# Designing a minibinder against a sulfurtransferase

The target is a sulfurtransferase from Actinomycetes, or possibly one domain of it. Its binding site combines helices and loops, with exposed hydrophobic side chains among charged ones.

Target sequence: MTDITNTTTDTTEPKLVTAAEGADWVRDGAVLIDVRSQPTRERVGGIAGAIVVDRERLPELFGADSPERLAQVHSEEDPIVVVCGSVVGSQPVADWLVEHGHTAVAHVDGGFDAWKAAGQTVTPGTES

Starting binder, 64 residues: QASLEELARRIARRFDLKEFYEYIRDYFRERYEPEMDKFFEENLGKLSEEDFKVLVAKFYLKYF

A model of the two together, with the target as the first chain:
């Protein structure tokens, strides 16, 4: 019986971008977040300029009234670029952000590997 | 704090099981994670397709 209200914003989705496009967003002021697990970051390497975001704490880090909210994200209009290892990991985070009010969300096609291949600065991991 | 479960279910709903499983298996096999091999061997074929997909997605999110 549950009739879905018109609260679903099915006209707004995150933007899938190339690494070069994502870097343009960051150059223009977007907040870059790395949502990869700690084991992956330790093994593969880090992303320079990115804020590490624990995917298990999205409500705490992005909730407007949360005492742990990211200071770097000043409003729902602040652009955010999400990087994971691939769209498998970045899509659910980007979708979550849009569903929770963020209006300018991109995530990077090809993830960390594409970011690195596009010449963006990364830090080494134990395997790299 | 249910973000991991929620994200895993989002992944499970968006991707075909066979393509998703092959991607994860090949990705982790190339990185030779012994825990991942044991995880797949202990669970493959023992759960419903949906439950297995969610479990694989949780494992992916924890390690990827």
């Amino acid at each position: 019986m549950t009739d879905i209200t018109n609260t679903t914003t099915d006209t707004t989705e995150p933007k899938l971008v190339t690494a070069a496009e994502g870097a343009d967003w960051v150059r223009d002021g977007a907040v870059l977040i790395d949502v990869r697990s700690q084991p992956t970051r330790e093994r593969v390497g880090g992303i320079a300029g990115a804020i590490v975001v624990d995917r298990e704490r999205l409500p705490e880090l992005f909730g407007a009234d949360s005492p742990e909210r990211l200071a770097q994200v000043h409003s729902e209009e602040d652009p955010i670029v999400v990087v994971c290892g691939s769209v498998v990991g970045s899509q659910p985070v980007a979708d979550w952000l849009v569903e929770h009010g963020h209006t300018a969300v991109a995530h990077v096609d090809g993830g960390f590997d594409a970011w690195k291949a596009a010449g963006q600065t990364v830090t080494p991991g134990t395997e790299s | 704090q249910a973000s991991l479960e929620e994200l895993a279910r989002r992944i499970a709903r968006r991707f075909d099981l066979k393509e998703f499983y092959e991607y994860i298996r090949d990705y982790f096999r190339e990185r030779y994670e012994p825990e991942m091999d044991k995880f797949f061997e202990e669970n493959l074929g023992k759960l419903s397709e949906e439950d297995f997909k969610v479990l694989v997605a949780k494992f992916y999110l924890k390690y990827f």

All structures here are predictions, and each outcome reflects a model's assessment of the interface, not a measurement. Every mutant is compared with its parent, the best design so far, and substitutions always refer to the binder.

## The first helix and the central contacts

What happens with E6->Y and L7->Q in the first helix, plus Y60->F in the fourth?

Result: The mutant ranks better and becomes the parent. E6 only grazed target W96, whereas Y6 lies against target D95, W96 and E99 and hydrogen-bonds to E99. Q7 gives up leucine's contact with target L58 but adds hydrogen bonds to target R55. F60 loses tyrosine's contacts with target V88 and G89. The new polar bonds may outweigh the losses, though no substitution is tested alone.

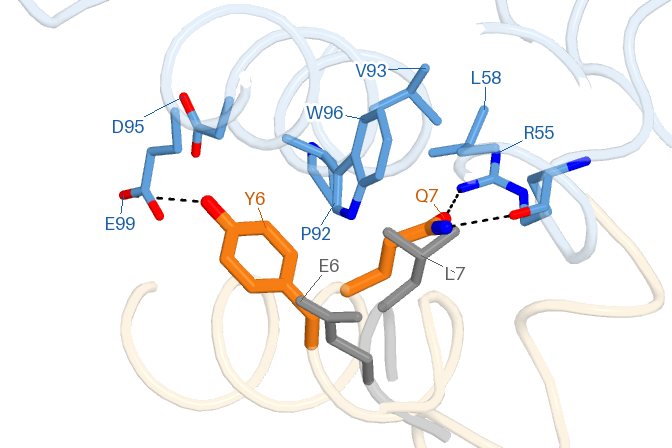
L7->Q and E6->Y near target R55, W96 and E99, with old side chains gray, new ones orange and target residues blue. The close-ups each come from a single predicted structure, whose polar contacts are dashed; some don't hold up in repeat predictions, and the text doesn't count them.

How do Y6->M, R14->Y and Y63->T fare?

Result: They score far below the parent, with no reliable binding pose. In the parent, Y6 hydrogen-bonds to target E99, R14 to target Q91, and the backbone of Y63 to target T40. Methionine cannot replace tyrosine's hydroxyl, one possible cause.

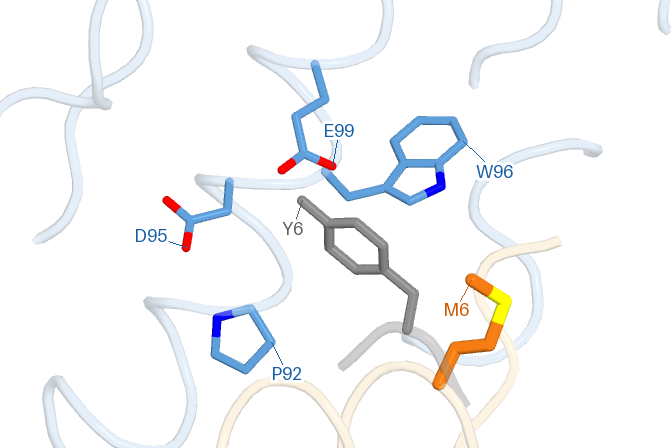
Y6->M beside target D95, W96 and E99.

What about Y23->F in the second helix, with L61->F in the fourth?

Result: Binding is predicted to be weaker. F23 still touches target V88 but lacks the hydroxyl that bonded to target S86. F61, like leucine, rests on target R55, so the missing bond is the more visible suspect.

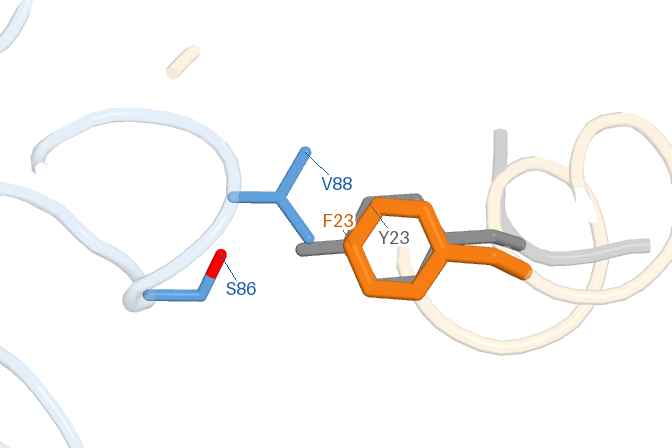
Y23->F beside target S86 and V88.

What follows from the loop substitutions F15->Y and R31->S?

Result: This pair ranks worse. Y15 keeps phenylalanine's contact with target V88, while S31 no longer reaches target R43. Removing a positive charge near another sounds helpful, but R31 also packed against R43, and that contact may matter.

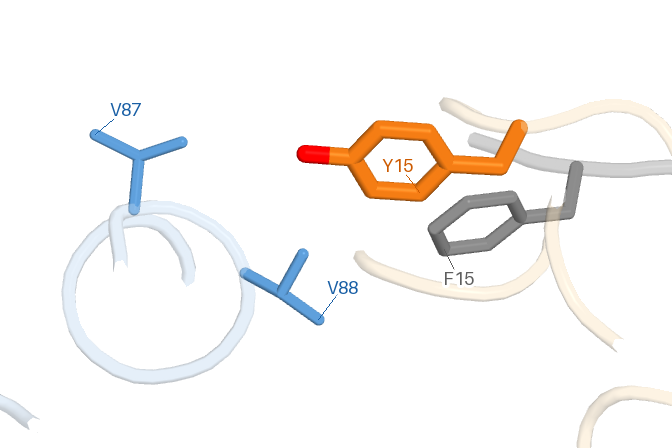
F15->Y beside target V87 and V88.

Where does combining Y6->H, I11->L and R31->F lead?

Result: The mutant ranks far worse, and the model cannot place it confidently. Y6's contacts around target W96, I11's with target V88 and P92, and R31's with target R43 are all at stake, so the cause is unresolved.

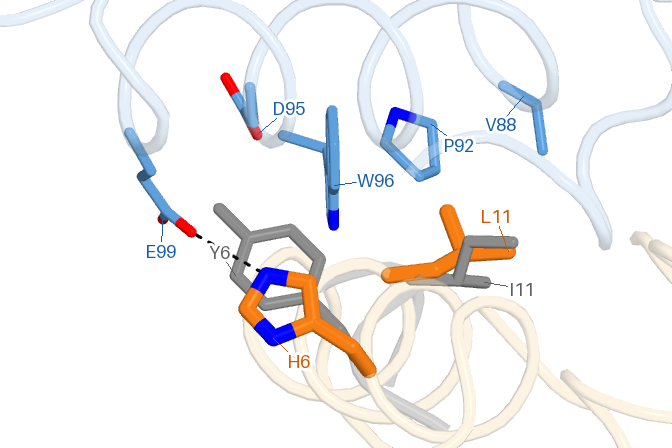
Y6->H and I11->L near target V88, P92, W96 and E99.

And Y6->W with R14->N and L61->V?

Result: Predicted binding is much weaker, again without a dependable pose. Tryptophan is bulkier than the tyrosine beside target W96, while N14 and V61 shorten side chains that reached target Q91 and R55. Any of these could contribute.

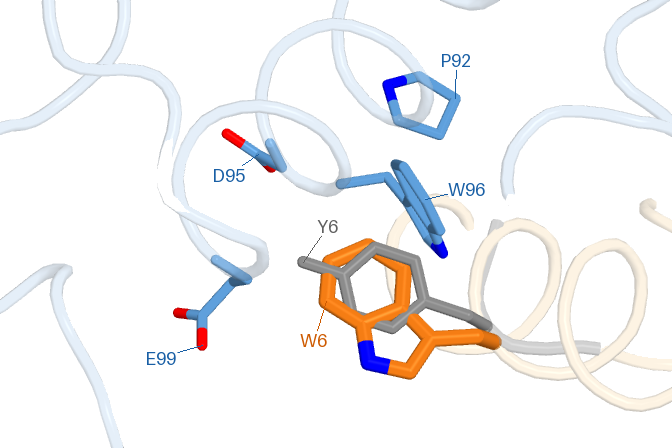
Y6->W beside target D95, W96 and E99.

## The surface around target R55 and P92

How does Q7->F perform alongside the loop substitution Y32->R?

Result: It scores below the parent. F7 spreads over target R55, L58, P92, V93 and W96, but glutamine's hydrogen bonds to R55 disappear and the binder shifts. Y32 only brushed target P39, and R32 finds no stable partner. More hydrophobic contact apparently need not mean a better fit.

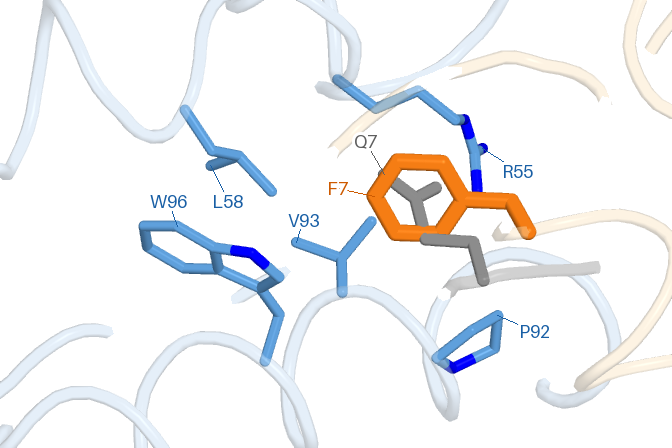
Q7->F among target R55, L58, P92, V93 and W96.

What do L4->V and R10->Q do in the first helix?

Result: The mutant is predicted to bind far more weakly. V4 preserves the contact with target E56. Q10, however, loses arginine's packing on target P92 and its salt bridges to target D95 and E99, and the pose moves. This acidic patch probably needs a long, positive side chain.

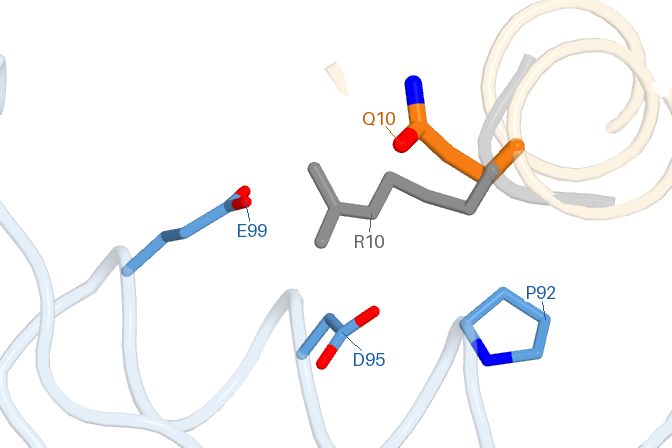
R10->Q beside target P92, D95 and E99.

What if Y6->E and Q7->L restore the starting residues, and R31->G joins them?

Result: The ranking is worse. E6 puts a negative charge near target E99, where tyrosine offered a hydrogen bond. L7 packs more widely but forms no hydrogen bonds to target R55, and G31 leaves target R43. This supports the Y6 and Q7 pair, although G31 clouds the comparison.

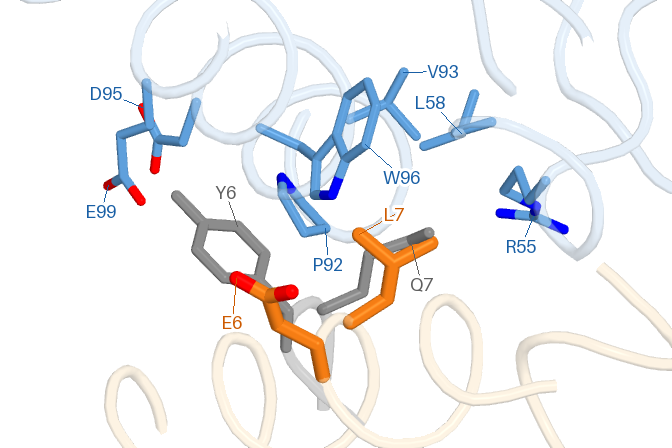
Q7->L and Y6->E near target R55, L58, W96 and E99.

## Around target V88 and R43

How does F15->I fare with Y23->F?

Result: The pair scores far below the parent and yields no trustworthy pose. Both original rings rested on target V88. Losing one ring, along with the other's hydrogen bond to target S86, may undermine this patch.

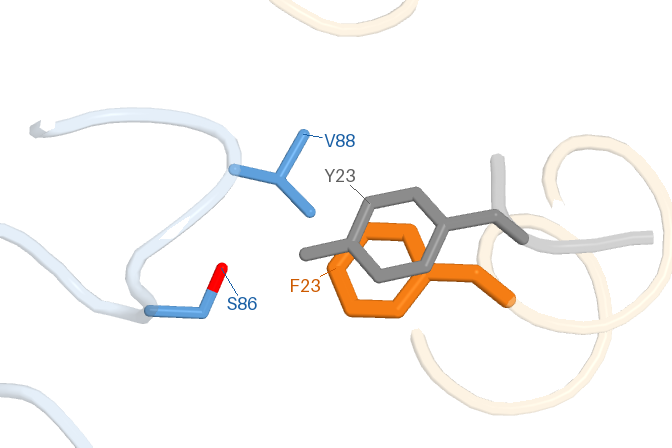
Y23->F near target S86 and V88.

What comes of Q7->N, R31->E and F64->L?

Result: They rank far worse, leaving the pose uncertain. Asparagine may be too short for Q7's bonds to target R55, and leucine removes the ring that touched target V88 and G89. E31 could in principle attract target R43, but no benefit is evident in this combination.

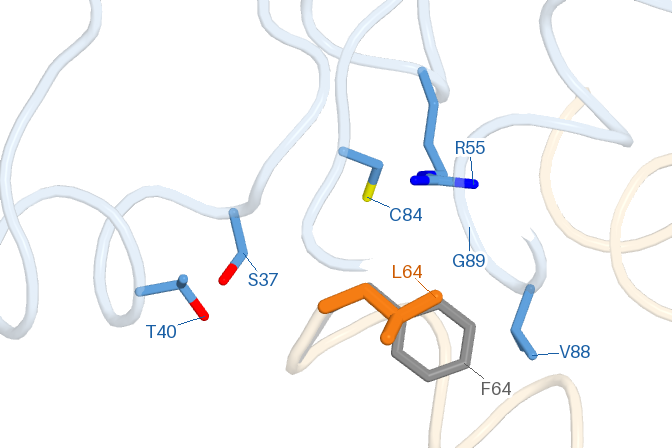
F64->L near target T40, V88 and G89.

What about R31->Q with L61->Q?

Result: Much weaker binding is predicted, and no convincing pose emerges. The original side chains leaned on target R43 and R55, respectively. Glutamine may be a poor replacement for that packing at either position.

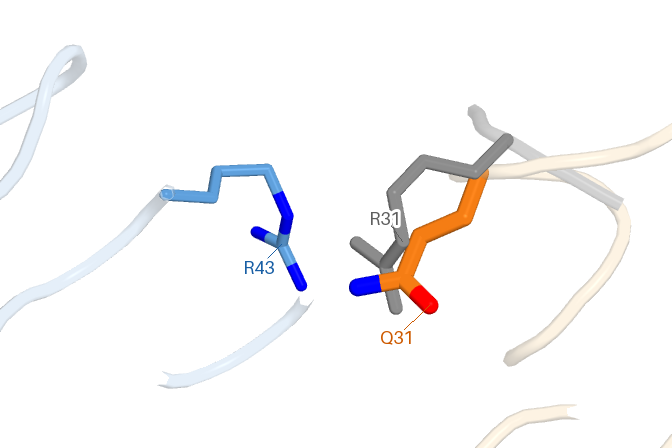
R31->Q beside target R43, with the mutant overlaid on the parent's pose.

## The binder's ends

What happens when S3->M accompanies Y63->F and F64->D?

Result: This mutant scores above the parent and replaces it. M3 trades serine's hydrogen bond to the backbone of target R55 for packing on target E56, L58 and W96, still touching P59. F63 retains a backbone bond to target T40. D64 gives up the ring's packing but forms a salt bridge with target R55 and hydrogen bonds to target S37. Either end could account for the gain.

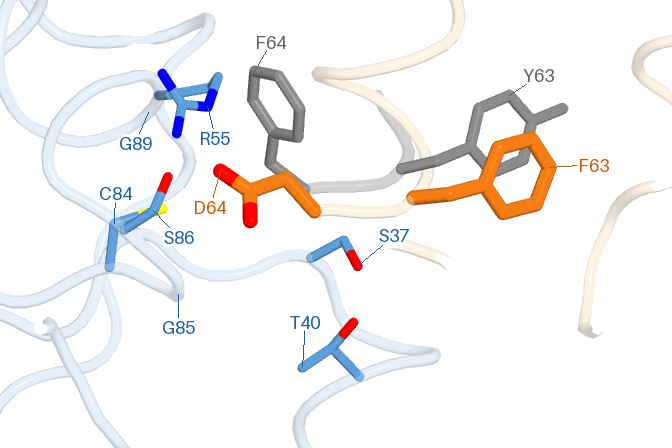
F64->D and Y63->F near target S37, T40 and R55.

How do Y27->K, F63->I and D64->H compare?

Result: They rank far worse. K27 loses tyrosine's packing on target G85 and S86, while I63 keeps the backbone bond to target T40. H64 contacts target C84, G85 and S86 but abandons S37 and the R55 salt bridge, suggesting that an acid suits this spot better.

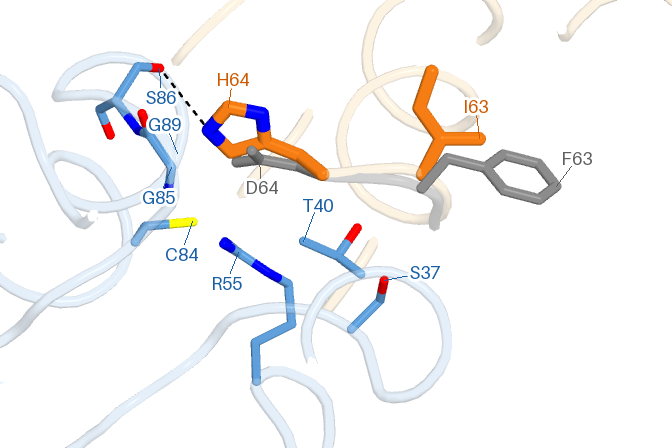
D64->H and F63->I near target S37, T40, R55 and S86.

What is the effect of I11->V and F60->L?

Result: The mutant is predicted to bind more weakly. Both smaller side chains lose touch with target V88, though V11 still meets target P92. Covering V88 seems to require enough reach as well as hydrophobicity.

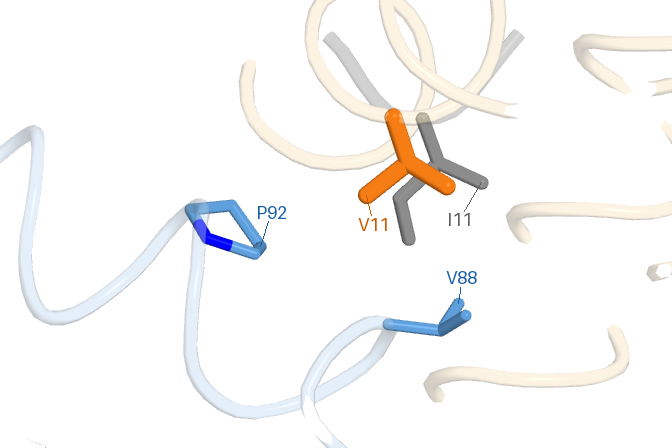
I11->V beside target V88 and P92.

## The second helix and its surroundings

What do A2->S, near the N terminus, and Y27->F, in the second helix, bring?

Result: The pair ranks better and is carried forward. Position 2 has no lasting target contact before or after, and F27 loses tyrosine's packing on target G85 and S86. The contacts do not explain the gain.

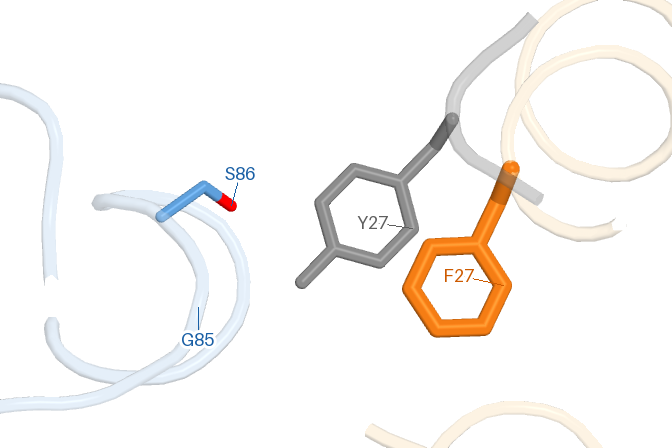
Y27->F beside target G85 and S86.

How do R14->K, E22->A and R31->N turn out?

Result: They score far below the parent. K14 packs on target Q91, which arginine only skimmed in this parent, and position 22 stays off the interface. N31 swaps packing on target R43 for a hydrogen bond. These contacts give no clear reason for so large a drop.

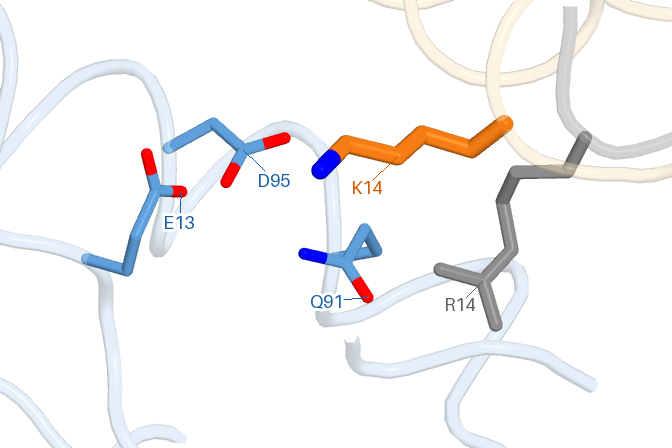
R14->K near target E13, Q91 and D95, with the parent overlaid on the mutant's pose.

## What this target wants

The best design carries A2->S, S3->M, E6->Y, L7->Q, Y27->F, Y60->F, Y63->F and F64->D. It ranks far better than the start, and its interface is predicted with confidence.

Final sequence: QSMLEYQARRIARRFDLKEFYEYIRDFFRERYEPEMDKFFEENLGKLSEEDFKVLVAKFFLKFD

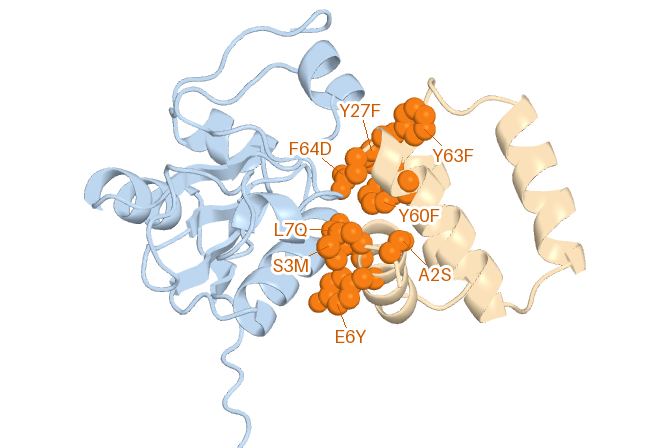
The final complex, with the target pale blue, the binder pale orange and side chains that differ from the start as orange spheres.

Because substitutions came in groups, individual preferences remain inferences. Along the first helix, the predictions favor hydrophobic M3 against target L58, P59 and W96, aromatic Y6 with its hydroxyl toward target E99, polar Q7 bonding to target R55, and positive R10 bridging target D95 and E99.

Around target V88, they favor the sizeable hydrophobic side chains of binder I11, F15 and F60, plus Y23, whose hydroxyl reaches target S86. At the C terminus, they favor binder L61 and acidic D64 against target R55, with backbone bonds to target S37 and T40.

The predictions argue against trading Q7's hydrogen bonds for hydrophobic bulk, neutralizing R10 or D64, removing Y23's hydroxyl, or shrinking the side chains over target V88. They also favor keeping binder R31 despite its like-charged neighbor, target R43: every mutant that replaces it ranks worse, though always with other substitutions present.